# An antibody Fv against a DUF2624 protein from Amphibacillus

The starting design was an antibody Fv whose light chain (LC) lay against the helices of its target, a DUF2624 domain-containing protein from Amphibacillus. Its heavy chain (HC) reached toward the target's C-terminus.

Target sequence: MNPFLKNIVRKKLTEVTPNELIIQARNYNVELTQVQAVQIVKILSRKDLDPFKKTDLASLLKQLEQITDQTTVKKAKIILNQFIKQYNVADWFY

Starting design: VH: EVQLVESGGGVVQPGGSLRLSCVASGFTVRDYYMNWVRQAPGKGLEWVAFVSKGSPSKYYAESVRGRFTISRDDSKNTVFLQMDSLRPEDTAIYYCAKGGDYGSSYYSSLYFDHWGQGTLVTVSS VL: QSALTQPASVSGSPGQSITISCTGTSSEVLDPDLVSWYRQHPGEAPKAIIFDVSKRPSGISNRFSGSKFGNTASLTISGLQAEDEADYYCAADGLVLYALFGGGTKVTVL

Co-folded model of the target and the binder:
Amino acid sequence: MNPFLKNIVRKKLTEVTPNELIIQARNYNVELTQVQAVQIVKILSRKDLDPFKKTDLASLLKQLEQITDQTTVKKAKIILNQFIKQYNVADWFY
Amino acid sequence: EVQLVESGGGVVQPGGSLRLSCVASGFTVRDYYMNWVRQAPGKGLEWVAFVSKGSPSKYYAESVRGRFTISRDDSKNTVFLQMDSLRPEDTAIYYCAKGGDYGSSYYSSLYFDHWGQGTLVTVSS
Amino acid sequence: QSALTQPASVSGSPGQSITISCTGTSSEVLDPDLVSWYRQHPGEAPKAIIFDVSKRPSGISNRFSGSKFGNTASLTISGLQAEDEADYYCAADGLVLYALFGGGTKVTVL
Repeated sequence: MNPFLKNIVRKKLTEVTPNELIIQARNYNVELTQVQAVQIVKILSRKDLDPFKKTDLASLLKQLEQITDQTTVKKAKIILNQFIKQYNVADWFY
Repeated sequence: EVQLVESGGGVVQPGGSLRLSCVASGFTVRDYYMNWVRQAPGKGLEWVAFVSKGSPSKYYAESVRGRFTISRDDSKNTVFLQMDSLRPEDTAIYYCAKGGDYGSSYYSSLYFDHWGQGTLVTVSS
Repeated sequence: QSALTQPASVSGSPGQSITISCTGTSSEVLDPDLVSWYRQHPGEAPKAIIFDVSKRPSGISNRFSGSKFGNTASLTISGLQAEDEADYYCAADGLVLYALFGGGTKVTVL
């Protein structure tokens, strides 16, 4: 469907910096500490996890909850849902 | 009045194929997420697949991925479920279910506001 | 296989109120606060009775109400009647817009 866009999203997730993540989180009223942002970037940079594989996505979200809180994870899930609806990309996930 | 009528169920041997149809009236299937949900005898509800509104995007339960194909024919206002490589554990009543309208200006969730009567699929040797 | 946990059965006498719980894990459920409820009489298709936690579809009695507390949604049936004897399922959106169903609760009217 949009393999070029899918690859760009995957690459962006693995290359995000802690400072970029802090800035982006503020757009959603989430304040991340520097320590939290570094921890999240390490998780996102893992090459053995595919964010489009449902079980790996669930694992990433659980790790995010452990680093932050349930409210932050809820916001991340809402952002994911809005992205899937807006771009009609449910078929990226397996 | 919204109605969904399933057909195409029957008895088939393991490894066989069936094509289920869901004919809709009272709404346009293209405007909604359309779903198949199944229920094995004496068991609970299990979501099977959806086709998105508009340009179709499709998603499947892991138990059927690679074996089942959902599709939509807008000219007939009909949703299909092609079931290949059927297994005994696919034995169930298969319901067609109308999903919500995500185009609303207010928040909405995926819930099944209308269901068909179901069609029975039996896979036995 | 259910990411949503319901009690297997609940019973009550005519005229009483009963409550069915539905508890989700946060890792597989999009928003455990956005739960729908379905009633299924024996031999019939399910029918939606609650959506978005507490909203009733047109034609559903106000004896049915929904609520939430923490990761648990609840369906309450007040003024219990014989016709309320059925199976009840909660559902929530999964991470990729698919539905997750609870295991179902059999309601018995004594």

Numbering is sequential along each chain, and residues without an HC or LC label belong to the target. All structures, and all verdicts on whether binding rose, fell or held steady, came from computation rather than measurement.

LC CDR1 met K74 and K77, while LC CDR3 laid nonpolar side chains against L57, L61, I84 and F93. Serines in HC CDR2 hydrogen-bonded to N88 and the backbone of D91.

## The light-chain loops and HC CDR2

The first candidate paired HC G54K, at a position with no steady target contact, with LC L30V, where leucine had packed against K77 and N81. It was predicted to bind better and became the running best. HC K54 made no lasting contact, while the valine rested on K77 and I78. LC S27 and LC G94 gained backbone hydrogen bonds to K77 and N81, although LC D33 lost its salt bridge to K74. The smaller side chain may have let the loops settle closer, but neither mutation was tested alone.

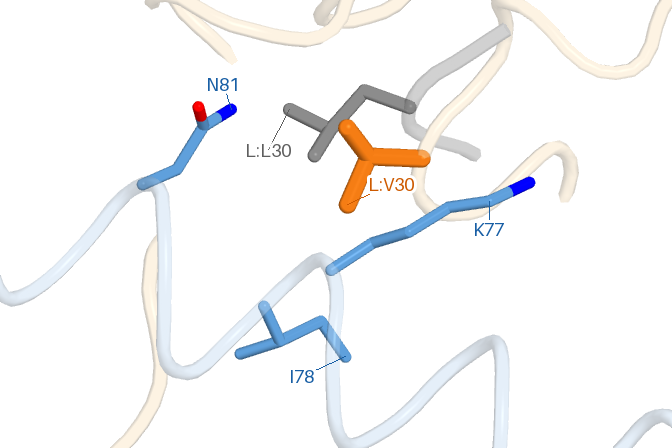
LC L30V beside K77, I78 and N81, with the old side chain gray, the new one orange and target residues blue. In every panel, a dashed line is a polar contact in that particular model; the description keeps to bonds found in a majority of the models.

Next came HC S57F, HC Y107T and LC D31G. The serine had touched N88 and D91, the tyrosine I78 and Q82, and the aspartate had formed a salt bridge with K74. The modelled interaction got far weaker, leaving no reliable pose. Losing a hydroxyl, an aromatic surface or a charge could each have contributed.

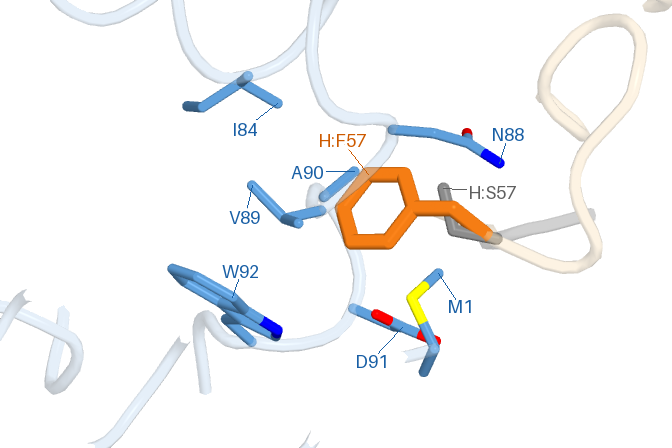
HC S57F laid onto the earlier pose, near N88, A90 and D91.

Another candidate combined HC Y33Q, LC V30Y and LC D31E. The original residues had, respectively, grazed K85 and N88, packed on K77 and I78, and paired with K74. This was a much poorer predicted binder, with no trustworthy placement. Enlarging neighbouring LC residues may have crowded the helix.

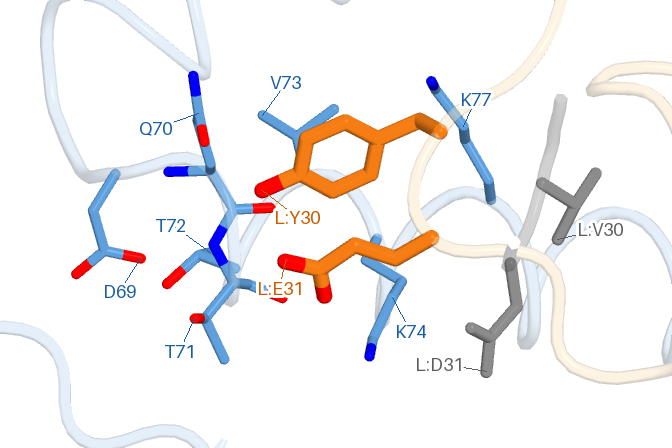
LC V30Y and LC D31E laid onto the earlier pose, near Q70, K74 and K77.

HC S57F was then tried with LC V30L, changing the serine on N88 and D91 and the valine on K77 and I78. Predicted binding was far worse, and no dependable pose emerged. The starting design had accommodated that leucine, so suspicion fell on the phenylalanine, which is bulky and lacks serine's hydrogen-bonding hydroxyl.

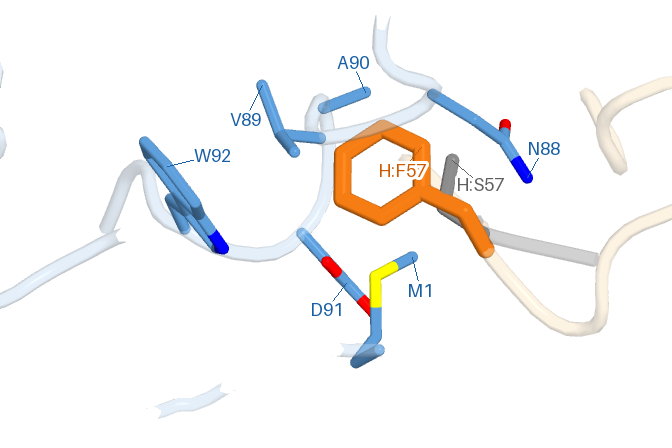
HC S57F laid onto the earlier pose, beside N88, V89 and D91.

LC L95F and LC L97V changed leucines that had packed on L57, K77 and L80, and on N81, I84 and K85, respectively. The modelled interaction weakened greatly, and the complex could not be placed with confidence. Both replacements were nonpolar, suggesting that shape mattered as well as hydrophobicity.

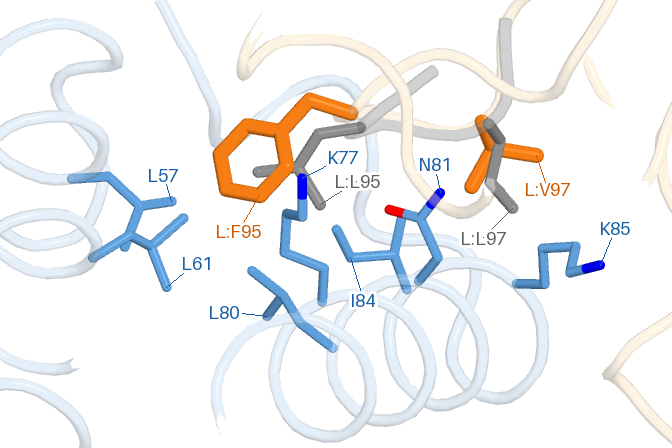
LC L95F and LC L97V among L57, L61, L80 and I84.

## HC CDR3 and the helix bearing K85

HC G99E, made alone, replaced a glycine with no stable target contact. The candidate was a better predicted binder and took over as the running best. The glutamate formed a salt bridge with K85, and HC S57 gained a hydrogen bond to D91. Giving the positively charged lysine an acidic partner was the likely benefit.

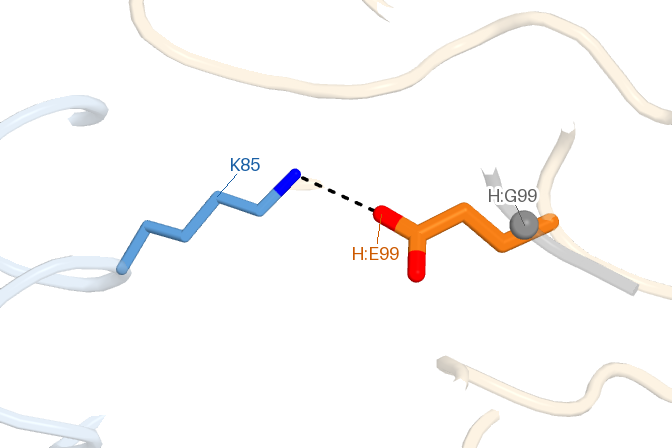
HC G99E beside K85.

HC Y106E, HC L110I and LC D93L followed. The tyrosine had only brushed Q82, the leucine had made no steady contact, and the aspartate had skimmed N81. The modelled interaction got stronger, and all three mutations entered the running best. HC E106 packed against K85 and took over the salt bridge from HC E99, LC L93 packed on N81, and HC I110 stayed out of contact. Firmer contacts at formerly marginal positions may explain the gain, though no single mutation could be credited.

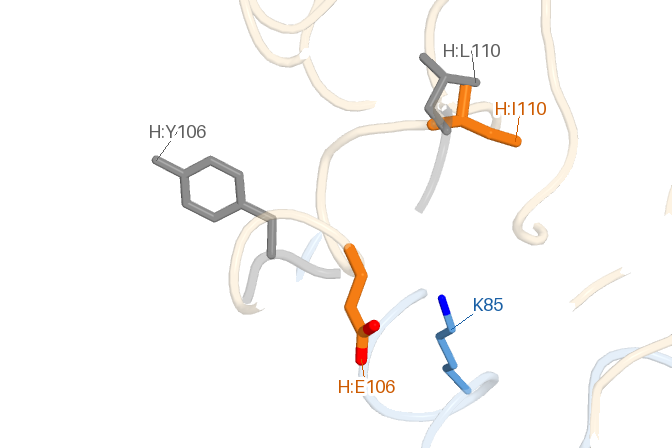
HC Y106E and HC L110I with K85, the old binder laid onto the new pose.

## The CDR3 loops and their neighbours

LC G94T, LC V96L and LC L97D came together. The backbones of LC G94 and LC L97 had hydrogen-bonded to N81, the valine had packed on I84, A90 and F93, and the leucine on N81, I84 and K85. The candidate was predicted to bind far worse. The threonine barely reached N81, LC L96 and LC D97 shifted to K54, and HC S57 lost its hydrogen bonds. Placing a charge against nonpolar I84 may have helped displace the loop.

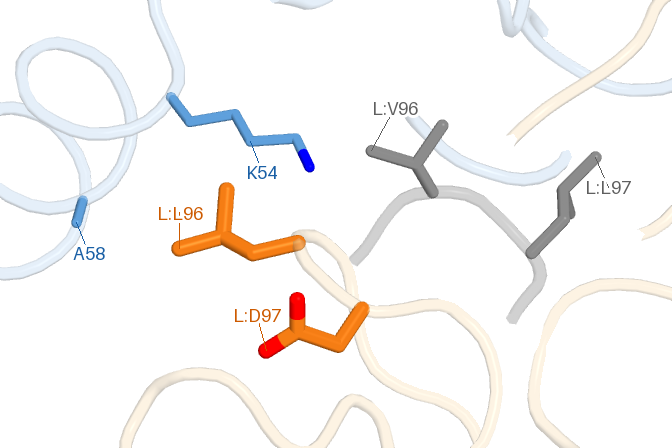
LC V96L and LC L97D near K54 and A58, the old binder laid onto the new pose.

The next set was HC S57R, HC Y107F and LC D31E. The serine had hydrogen-bonded to A90 and D91, the tyrosine had packed on Q82 and K85, and the aspartate had paired with K74. A poorer predicted binder resulted. Arginine packed on N88 and D91 without hydrogen bonds, and phenylalanine kept only Q82. Glutamate preserved the salt bridge and reached I78, but the LC backbone bonds to N81 disappeared. The lost hydrogen bonds plausibly outweighed the added packing.

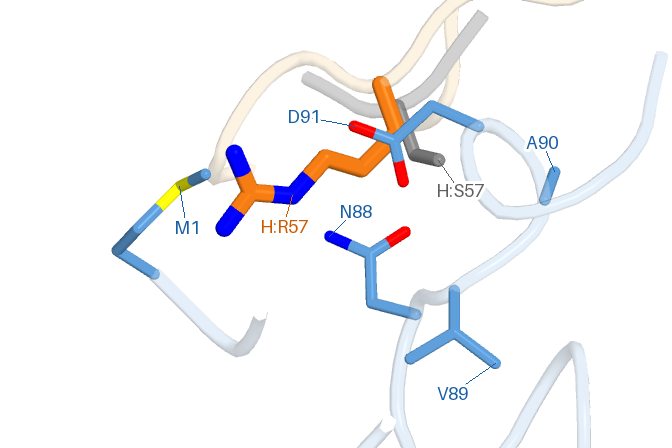
HC S57R near N88, A90 and D91.

LC S27N changed a residue whose backbone had bonded to K77. Predicted binding was essentially unchanged, and the running best stayed. Asparagine kept that bond and added one to the backbone of A58, apparently to no net benefit.

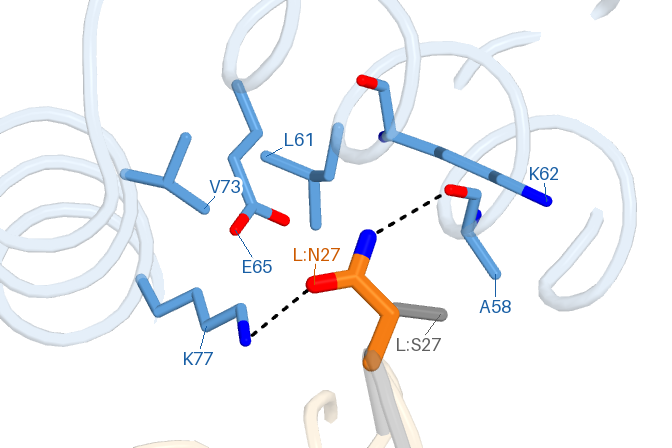
LC S27N near A58, E65 and K77.

HC Y107W and HC S108N altered the tyrosine on Q82 and K85 and the serine on I78. The modelled interaction got weaker. Both replacements kept those contacts, tryptophan also reached Q86, and LC V96 gained a backbone bond to N81, but LC L95 lost L61. The extra bulk may have shifted the light chain's fit.

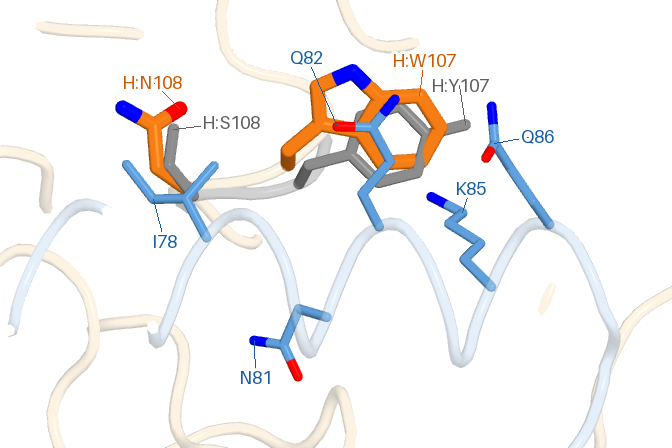
HC Y107W and HC S108N along I78, Q82, K85 and Q86.

HC S57N, at the serine bonded to A90 and D91, was paired with LC S27N, at the backbone contact with K77. This candidate was predicted to bind worse. HC N57 bonded to D91 and the backbone of N88, while HC S52 and HC S55 lost their bonds to N88. LC N27 bonded to E65 and K77. Since LC S27N alone had been neutral, disruption of the serine network was the likelier cause.

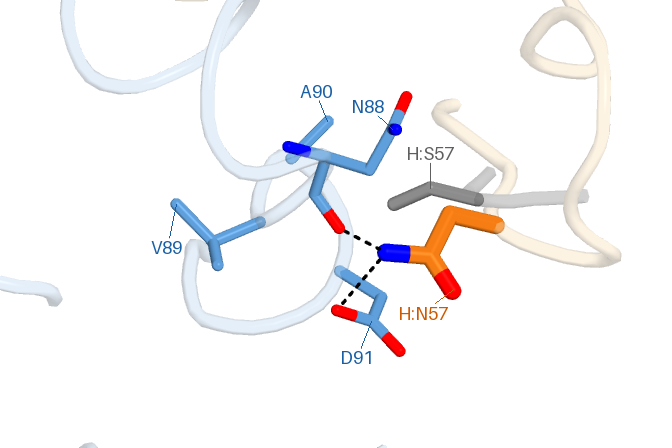
HC S57N beside N88, A90 and D91.

HC Y107D, LC D31N and LC L97P changed the tyrosine on Q82 and K85, the aspartate paired with K74, and the leucine on N81, I84 and K85. The result was a far poorer predicted binder with no credible pose. Asparagine lacks the charge for a salt bridge and proline cannot donate a backbone hydrogen bond, but the causes could not be separated.

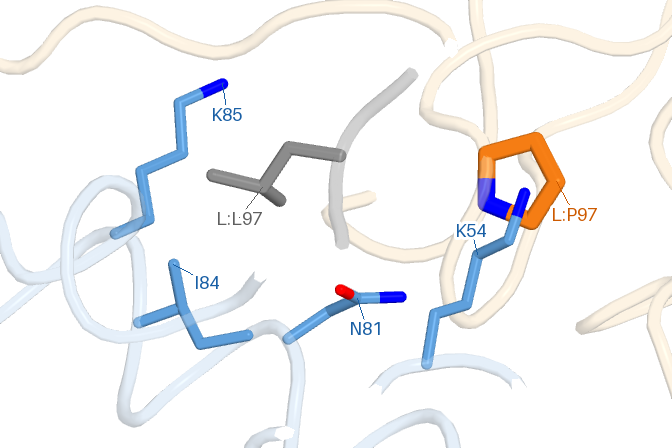
LC L97P laid onto the earlier pose, near N81, I84 and K85.

## HC CDR2 at N88 and the light-chain loops

HC S55G replaced a serine whose backbone had bonded to N88. The modelled interaction weakened. Glycine scarcely touched N88, and LC G94 lost its bond to N81. Glycine's flexibility probably loosened the loop, showing how a side chain can matter even to a backbone contact.

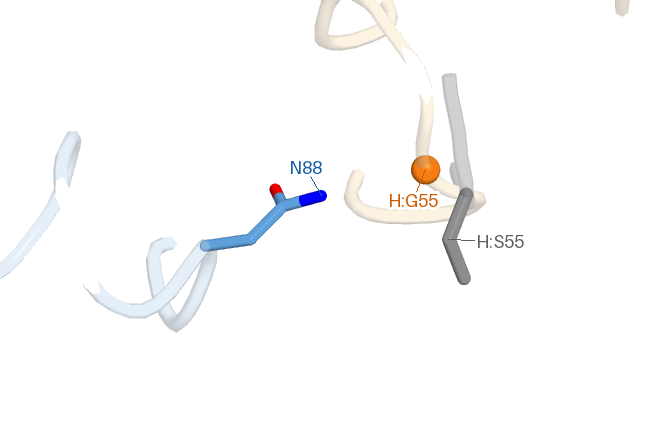
HC S55G beside N88.

HC P56K, LC S27G and LC L93F changed a proline grazing N88, a serine whose backbone bonded to K77, and a leucine packed on N81. The candidate was predicted to bind much worse, and its pose was unresolved. Greater loop flexibility or crowding near N81 could have been responsible.

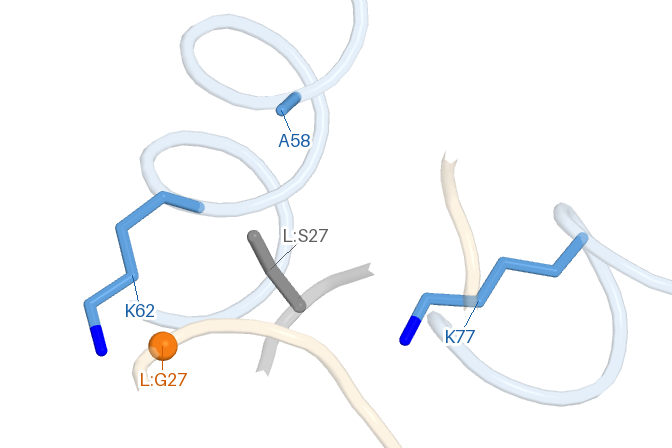
LC S27G laid onto the earlier pose, near A58, K62 and K77.

## What the target wants from a binder

The best design overall carried HC G54K, G99E, Y106E and L110I with LC L30V and D93L. It was a far better predicted binder than the start, with a confidently modelled interface.

Final design: VH: EVQLVESGGGVVQPGGSLRLSCVASGFTVRDYYMNWVRQAPGKGLEWVAFVSKKSPSKYYAESVRGRFTISRDDSKNTVFLQMDSLRPEDTAIYYCAKEGDYGSSEYSSIYFDHWGQGTLVTVSS VL: QSALTQPASVSGSPGQSITISCTGTSSEVVDPDLVSWYRQHPGEAPKAIIFDVSKRPSGISNRFSGSKFGNTASLTISGLQAEDEADYYCAALGLVLYALFGGGTKVTVL

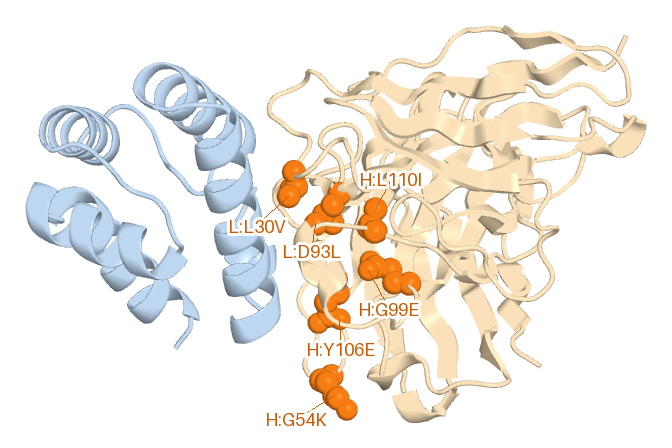
The whole final complex, with the target pale blue, the binder pale orange and side chains that differ from the start as orange spheres.

The predictions favored acidic partners for the target's lysines: HC E106 or E99 for K85, LC D31 for K74, and, in the final model, LC E28 for K54. They favored closely fitted aliphatic residues at LC L95, V96 and L97, against L57, L61, I84 and F93, with the loop's backbone bonded to N81. Small serines at HC 52, 55 and 57 suited the stretch from N88 to D91, while LC V30 and HC Y107 fitted along the helix from K77 to K85.

The predictions argued against larger residues at HC 57, glycine at HC 55, and reshaping or charging the nonpolar tip of LC CDR3. Every candidate that replaced LC D31 or HC Y107 also fared worse, although always with other mutations present. Extra contacts were no guarantee of better predicted binding, especially when existing ones were lost.